Target, a bacterial CENP-V/GFA domain-containing protein: MSESSIHGGCLCGAVTFEVEPPFKLMAHCHCSRCRKGTGTGHATNLAVDAGQLRWLSGEEAITRYELPTAKSFGKWFCSHCGCPVPRLRRGGKIMIVPAGSLDTAPPMSPTDHIFWGSRAPWGCASGGLPTHDEYPASW

Starting minibinder: SSFAEKVKDFLKKNPDKKTLRELFDLFIQDYPDEVNPGDDEDEAMFDFMLLMMDYMDENGELDEAKLQ

Predicted structure:
Amino acid sequence: MSESSIHGGCLCGAVTFEVEPPFKLMAHCHCSRCRKGTGTGHATNLAVDAGQLRWLSGEEAITRYELPTAKSFGKWFCSHCGCPVPRLRRGGKIMIVPAGSLDTAPPMSPTDHIFWGSRAPWGCASGGLPTHDEYPASW
Amino acid sequence: SSFAEKVKDFLKKNPDKKTLRELFDLFIQDYPDEVNPGDDEDEAMFDFMLLMMDYMDENGELDEAKLQ
């Protein structure tokens, strides 16, 4: 049986995609690169296997910035509106999905705040979730 | 070999239960060129963790069958 897909896209609608569950994780990341990459206090991302994501339109409109001084950091965004879109991680096996790019709620909620020690002092965090300086020990 | 292949090969050689931090520290001893110092280490650790999840059972332990 096929599972329900979750649709997403950028603000202007040029880039659209769908993602099939299951998701490997969903977390709030407070690291400095996530803060700069989003322009906010933290990113909220999901991870899936790359084969679970299918571009529906506008893949050619994606700008793929790779930080020259990093082995594996980049920012993929719609060239028209600048909105972050899903990005392939190093190794080609994992896609990171910005939670805000999804049109409907995924079948999970964020479980943790990661890289909490790097958090912005003005940032606001969801109450009740564990915070970790790096990653949860249970991961 | 790719980063993903290096992670798989590393996990085959390190079957004992360890924390993510312990495994990643050992991984970068074996593959020091995969990481630039500083924030790049955090990204590499995240990629390592995500790839490692493919080889874990429901209890969070390495599954030899998945490593084949």
């Amino acid at each position: 049986m096929s599972e329900s897909s979750i649709h997403g896209g950028c603000l202007c609608g040029a880039v659209t995609f769908e993602v099939e569950p299951p998701f490997k994780l969903m977390a709030h990341c407070h690291c400095s690169r996530c803060r700069k990459g989003t322009g906010t206090g933290h990113a909220t991302n999901l991870a899936v296997d790359a084969g679970q994501l299918r571009w529906l339109s506008g893949e050619e409109a994606i700008t793929r910035y790779e930080l020259p001084t990093a082995k594996s950091f980049g920012k993929w965004f719609c060239s028209h509106c600048g909105c972050p879109v899903p990005r392939l991680r190093r190794g080609g096996k994992i896609m990171i999905v910005p939670a805000g790019s999804l049109d409907t709620a995924p079948p999970m909620s964020p479980t943790d705040h990661i890289f909490w020690g790097s958090r912005a002092p003005w940032g606001c965090a969801s109450g009740g979730l564990p915070t970790h300086d790096e990653y949860p020990a249970s991961w | 070999s790719s980063f993903a292949e290096k992670v798989k090969d590393f996990l085959k050689k390190n079957p004992d239960k360890k924390t993510l931090r312990e495994l990643f520290d050992l991984f970068i001893q074996d593959y020091p060129d995969e990481v630039n110092p500083g924030d790049d280490e955090d990204e590499a650790m995240f990629d390592f963790m995500l790839l490692m999840m493919d080889y874990m059972d429901e209890n969070g332990e390495l599954d030899e069958a998945k490593l084949q």

All structures and changes in binding described here were predicted by computer, and none was measured.

## Design 1

Relative to the starting binder, N36G + D39P + F46M had a positive predicted effect. Binder F46, in helix 3, had rested against target R89, I96 and Y135. The more flexible methionine exchanged I96 for L25 and added a backbone hydrogen bond to Y135. Binder P39 lay against target R33, while G36 gave up a hydrogen bond to the target T69 backbone. No swap could be credited alone, and all were carried forward.

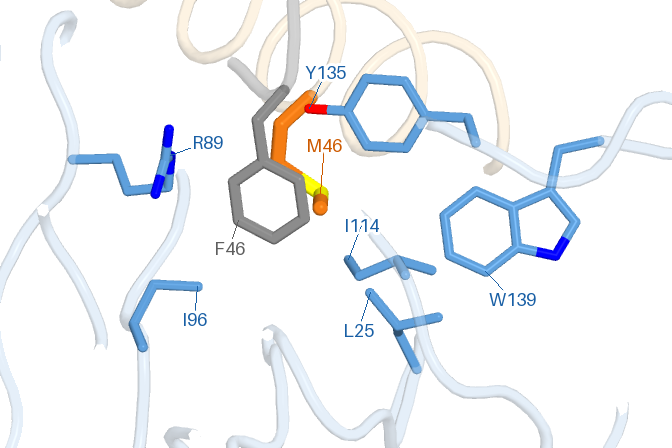
Binder F46M, with the old side chain in gray, the new one in orange and target residues including L25, R89, I96 and Y135 in blue. The close-ups each come from a single predicted structure, whose polar contacts are dashed; the text counts only contacts that most of the models share.

## Design 2

The predicted effect of D42I + M46V was strongly negative. The variant could not be placed reliably on the target. Binder D42 had contacted target F115 and Y135, and M46 had reached L25, R89 and Y135. Valine may have been too short, and both β-branched replacements may have weakened helix 3.

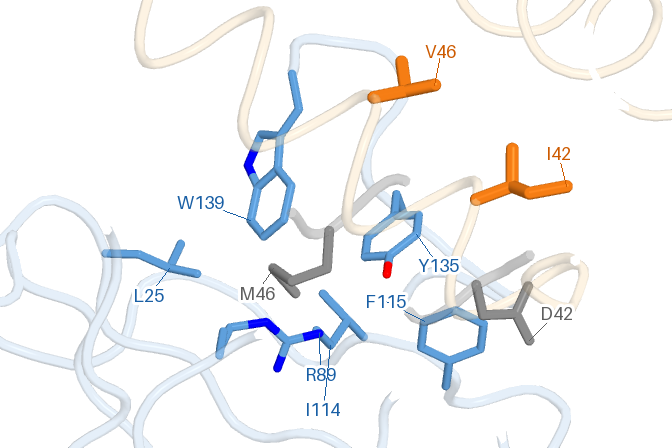
Binder D42I + M46V laid onto the earlier pose, with target L25, R89, F115 and Y135.

## Design 3

D47K + L50R produced a large negative predicted effect. No dependable binding arrangement emerged. Binder D47 had formed salt bridges with target R89 and R90, and L50 had nestled among target K24, L25, A47 and I94. The swaps probably introduced repulsion at the arginines and a charge at a largely nonpolar patch.

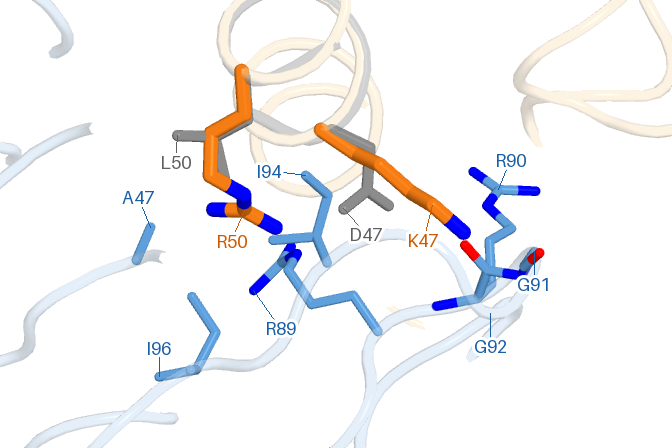
Binder D47K + L50R laid onto the earlier pose, with target A47, R89, R90 and I94.

## Design 4

For D47Y + M53D, the predicted effect was markedly negative. The binder's position was uncertain. Tyrosine removed the charge facing target R89 and R90, while aspartate replaced a methionine that had leaned on target K24. Either loss could have contributed.

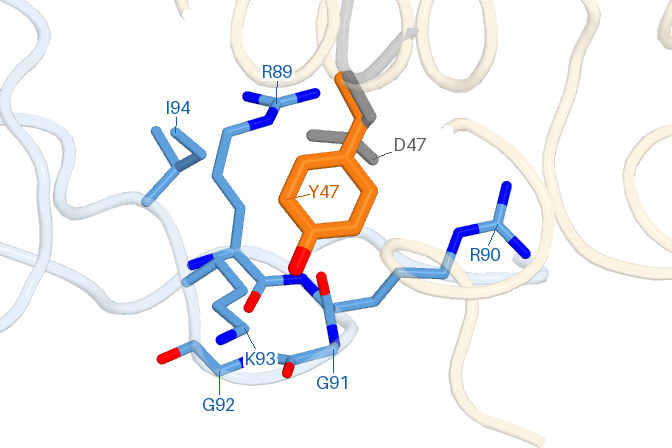
Binder D47Y laid onto the earlier pose, with target R89, R90 and I94.

## Design 5

L20K + D47N + L50V also had a strongly negative predicted effect. The complex was too uncertain to assign new contacts. Binder L20, in helix 2, had touched target W139. Asparagine preserved the size of binder D47 but not its charge, and valine shortened the side chain facing target L25 and I94, suggesting that even modest changes here could be costly.

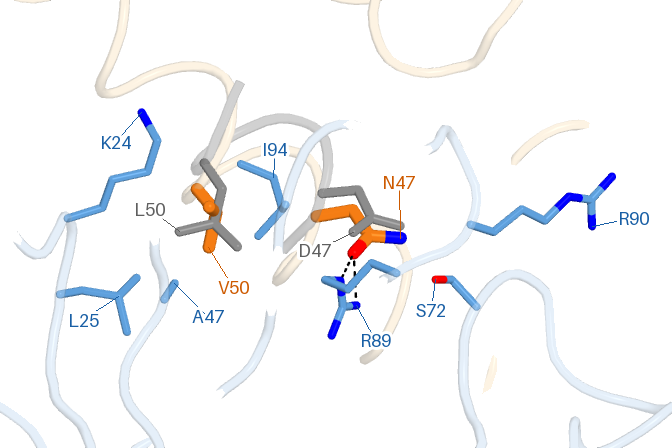
Binder D47N + L50V, with target L25, A47, R89, R90 and I94.

## Design 6

With P37D + D54N, the predicted effect was positive. Binder D54, in helix 3, had formed a salt bridge with target K24 but sat close to the like-charged target D49. Neutral N54 hydrogen-bonded to both, plausibly relieving the repulsion. Binder loop position 37 had no lasting target contact before or after. Although some contacts were lost, including the salt bridge from binder E34 to target R90, this became the best design so far.

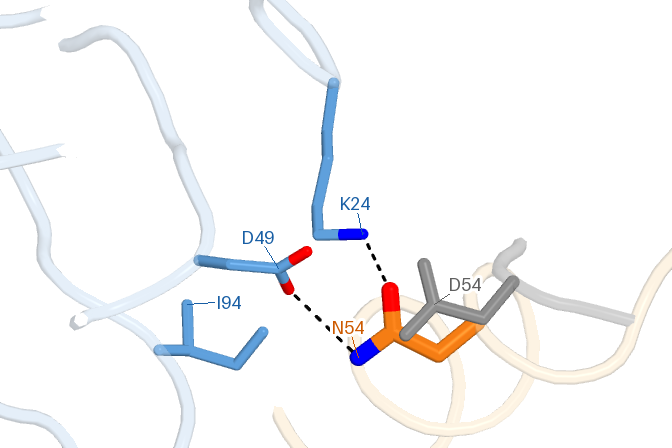
Binder D54N, with target K24, D49 and I94.

## Design 7

The effect predicted for D33R + L50E was large and negative. The binder adopted no convincing pose. Its D33 had bonded to target K71 through the backbone, and arginine may have been unwelcome near that lysine. Glutamate at binder position 50 would have been poorly solvated against target L25 and I94.

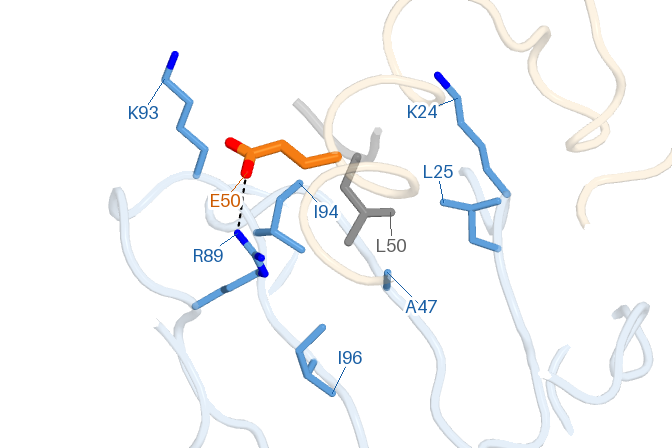
Binder L50E, with target K24, L25, A47 and I94.

## Design 8

D16G + N54Y gave a positive predicted effect. Binder Y54 traded the asparagine's hydrogen bonds for close contact with target D49, K93 and I94, where its broad, uncharged ring probably covered more surface. Binder L50 shifted from target K24, L25 and A47 toward R89. Binder position 16 stayed clear of the target, making tyrosine the likelier contributor, though it was not tested alone. Both swaps were retained.

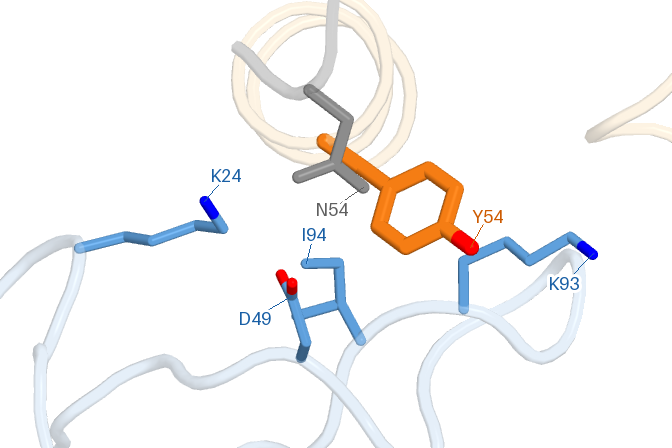
Binder N54Y, with target K24, D49, K93 and I94.

## Design 9

The predicted effect of L20Q + D33E + E34D + M49I was positive. Binder L20 had rested on target W139, whereas Q20 hydrogen-bonded to the backbone of P136 and W139 and lay along A137 and S138. An amide is well suited to such exposed loop backbone. Binder I49 exchanged target L25 for Y135 while keeping W139, which binder M46 now also reached.

Binder E33 and D34 preserved backbone hydrogen bonds to target K71 and R90, respectively, although the shorter D34 lacked the salt bridge to R90 that E34 had regained. The swaps entered the best design so far together, with their separate contributions unresolved.

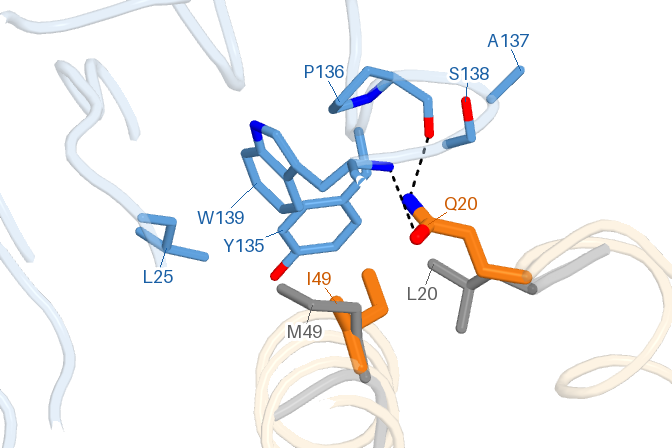
Binder L20Q + M49I, with target L25 and Y135 through W139.

## Design 10

T19S + D47N + L51R had a sharply negative predicted effect. No trustworthy complex was obtained. Binder T19 had only grazed target A137, so the other swaps were likelier causes. N47 lacked the charge to pair with target R89 and R90, and R51 placed a positive charge where leucine had met target K93.

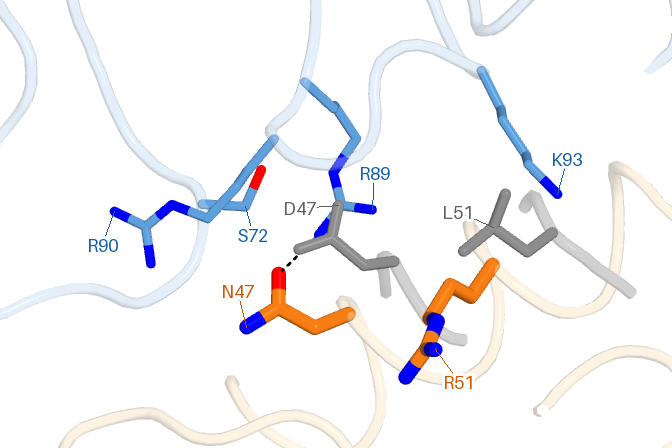
Binder D47N + L51R, with target R89, R90 and K93.

## Design 11

For D42P + I49R + Y54N, the predicted effect was strongly negative. Binder P42 kept the contacts with target F115 and Y135 and removed a like charge near E134. However, R49 lost target Y135, and N54 again bonded to target K24 and D49 instead of covering K93 and I94. The salt bridge from binder R21 to target E134 and the hydrogen bond from binder Q20 to target P136 also disappeared. These losses apparently outweighed any relief of repulsion.

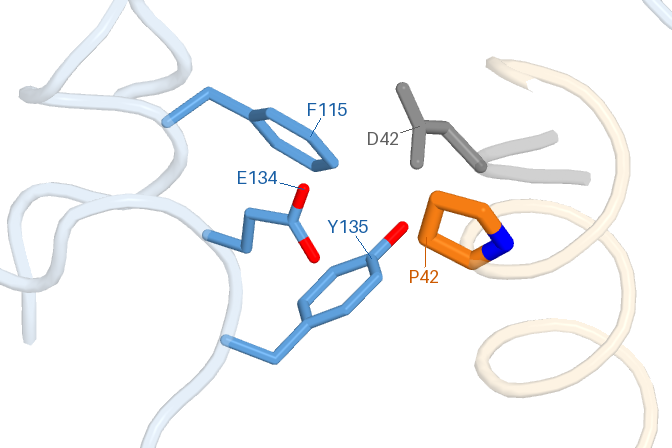
Binder D42P, with target F115, E134 and Y135.

## Design 12

A large negative effect was predicted for D40L + D42I + D47W + I49F. The binding geometry remained unresolved. Binder D40 had hydrogen-bonded to the target K71 backbone, and D47 had paired with target R89 and R90. Hydrophobic replacements could not supply these side-chain interactions, and phenylalanine may have crowded target Y135 and W139.

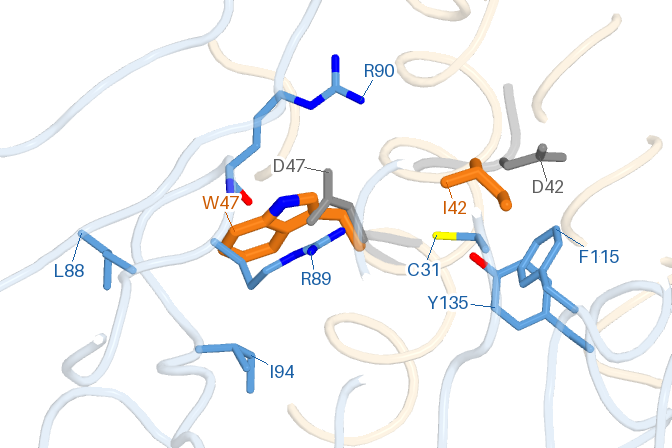
Binder D42I + D47W laid onto the earlier pose, with target R89, R90, F115 and Y135.

## Design 13

Q20Y + M46Q had a negative predicted effect. Binder Y20 lay along target A137, S138 and W139 and kept the hydrogen bond to W139, but lost that to P136. Binder Q46 gained hydrogen bonds to target R89 and Y135 while losing W139, and binder L50 parted from target R89. The new bonds may not have repaid the cost of burying an amide in place of methionine.

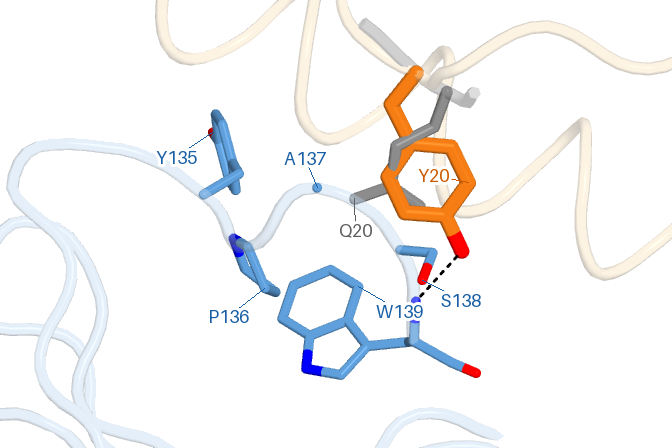
Binder Q20Y, with target Y135 through W139.

## Design 14

The predicted effect of D47Q + I49L was strongly negative. Binder Q47 hydrogen-bonded to target R89 and the R90 backbone, but the salt bridges were gone. Binder L49 did not maintain the isoleucine's contacts with target Y135 and W139. Nearby, links from binder Q20, R21 and D42 to target P136, E134 and Y135, respectively, were lost. Both charge and side-chain shape may therefore have mattered.

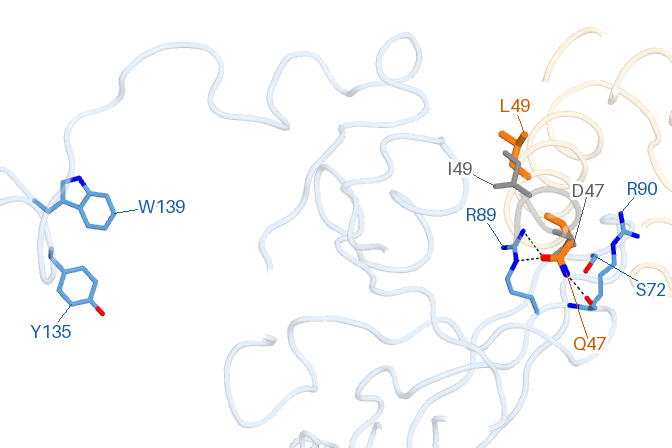
Binder D47Q + I49L, with target R89, R90, Y135 and W139.

## Design 15

With F3S + D40E + I49K + Y54R came a large negative predicted effect. The binder could not be positioned with confidence. Serine removed the helix 1 ring that had lain against target R90, and glutamate lengthened the side chain beside target A70 and K71. The remaining swaps put positive charges where the binder had covered target Y135 and W139, and K93 and I94. The cause could not be narrowed further.

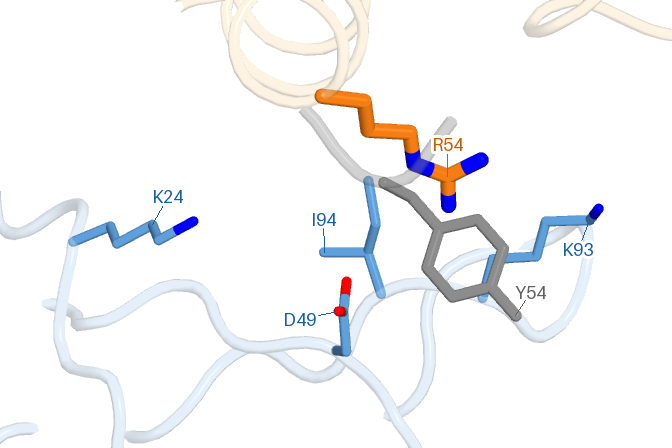
Binder Y54R, with target K24, D49, K93 and I94.

## Design 16

L51F + Y54L had a markedly negative predicted effect. Binder F51 lost the leucine's contact with target K93 and only brushed I94. Binder L54 met target V48 and I94 but no longer D49 or K93, and binder M46 drew away from target R89 and W139. Hydrophobicity alone seemed insufficient without the shapes that covered target K93.

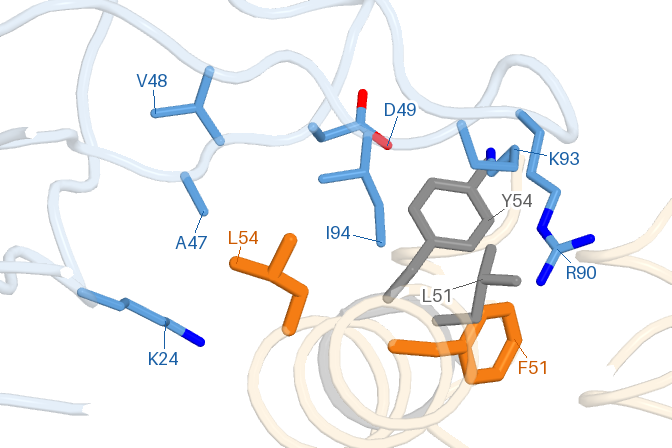
Binder L51F + Y54L, with target V48, D49, K93 and I94.

## Final design and target preferences

Design 9 was the best overall, with a confidently modelled interface and a large positive predicted effect relative to the start. It carried D16G + L20Q + D33E + E34D + N36G + P37D + D39P + F46M + M49I + D54Y.

Final minibinder: SSFAEKVKDFLKKNPGKKTQRELFDLFIQDYPEDVGDGPDEDEAMMDFILLMMYYMDENGELDEAKLQ

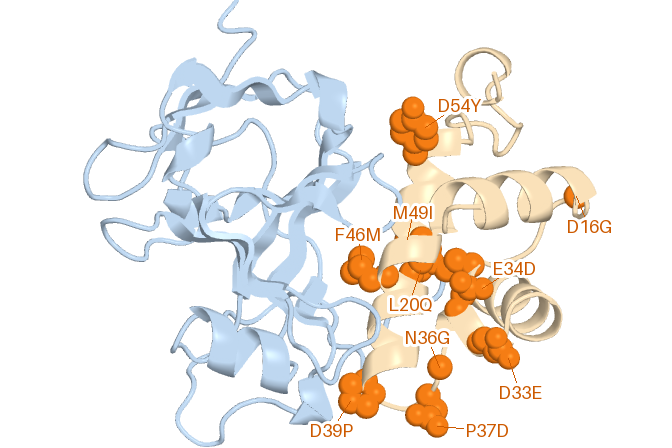
The final complex, with the target in pale blue, the binder in pale orange and side chains differing from the start as orange spheres.

The predictions favored an interface carried by binder helix 3, with acidic side chains facing the target's arginines. Binder E43 paired with target R89, and binder D47 with R89 and R90. Every design that replaced D47 fared much worse, although each included other swaps.

Beside these charges, the favored binder side chains were nonpolar and closely fitted: M46 and I49 against target Y135 and W139, L50 against L25, R89 and I94, and L51 against K93. Binder position 54 did best with tyrosine spanning target D49, K93 and I94. At the edges, the predictions favored keeping binder Q20 for hydrogen bonds to the target loop backbone, R21 opposite target E134, D40 beside target K71 and F3 against target R90.

Because swaps were always combined, the features to avoid were inferred from groups of changes. They were loss of the acid at binder position 47, charge at positions 49 to 51, short or polar side chains at 46, a shorter side chain at 50, and added hydrophobic bulk in place of the binder's polar contacts.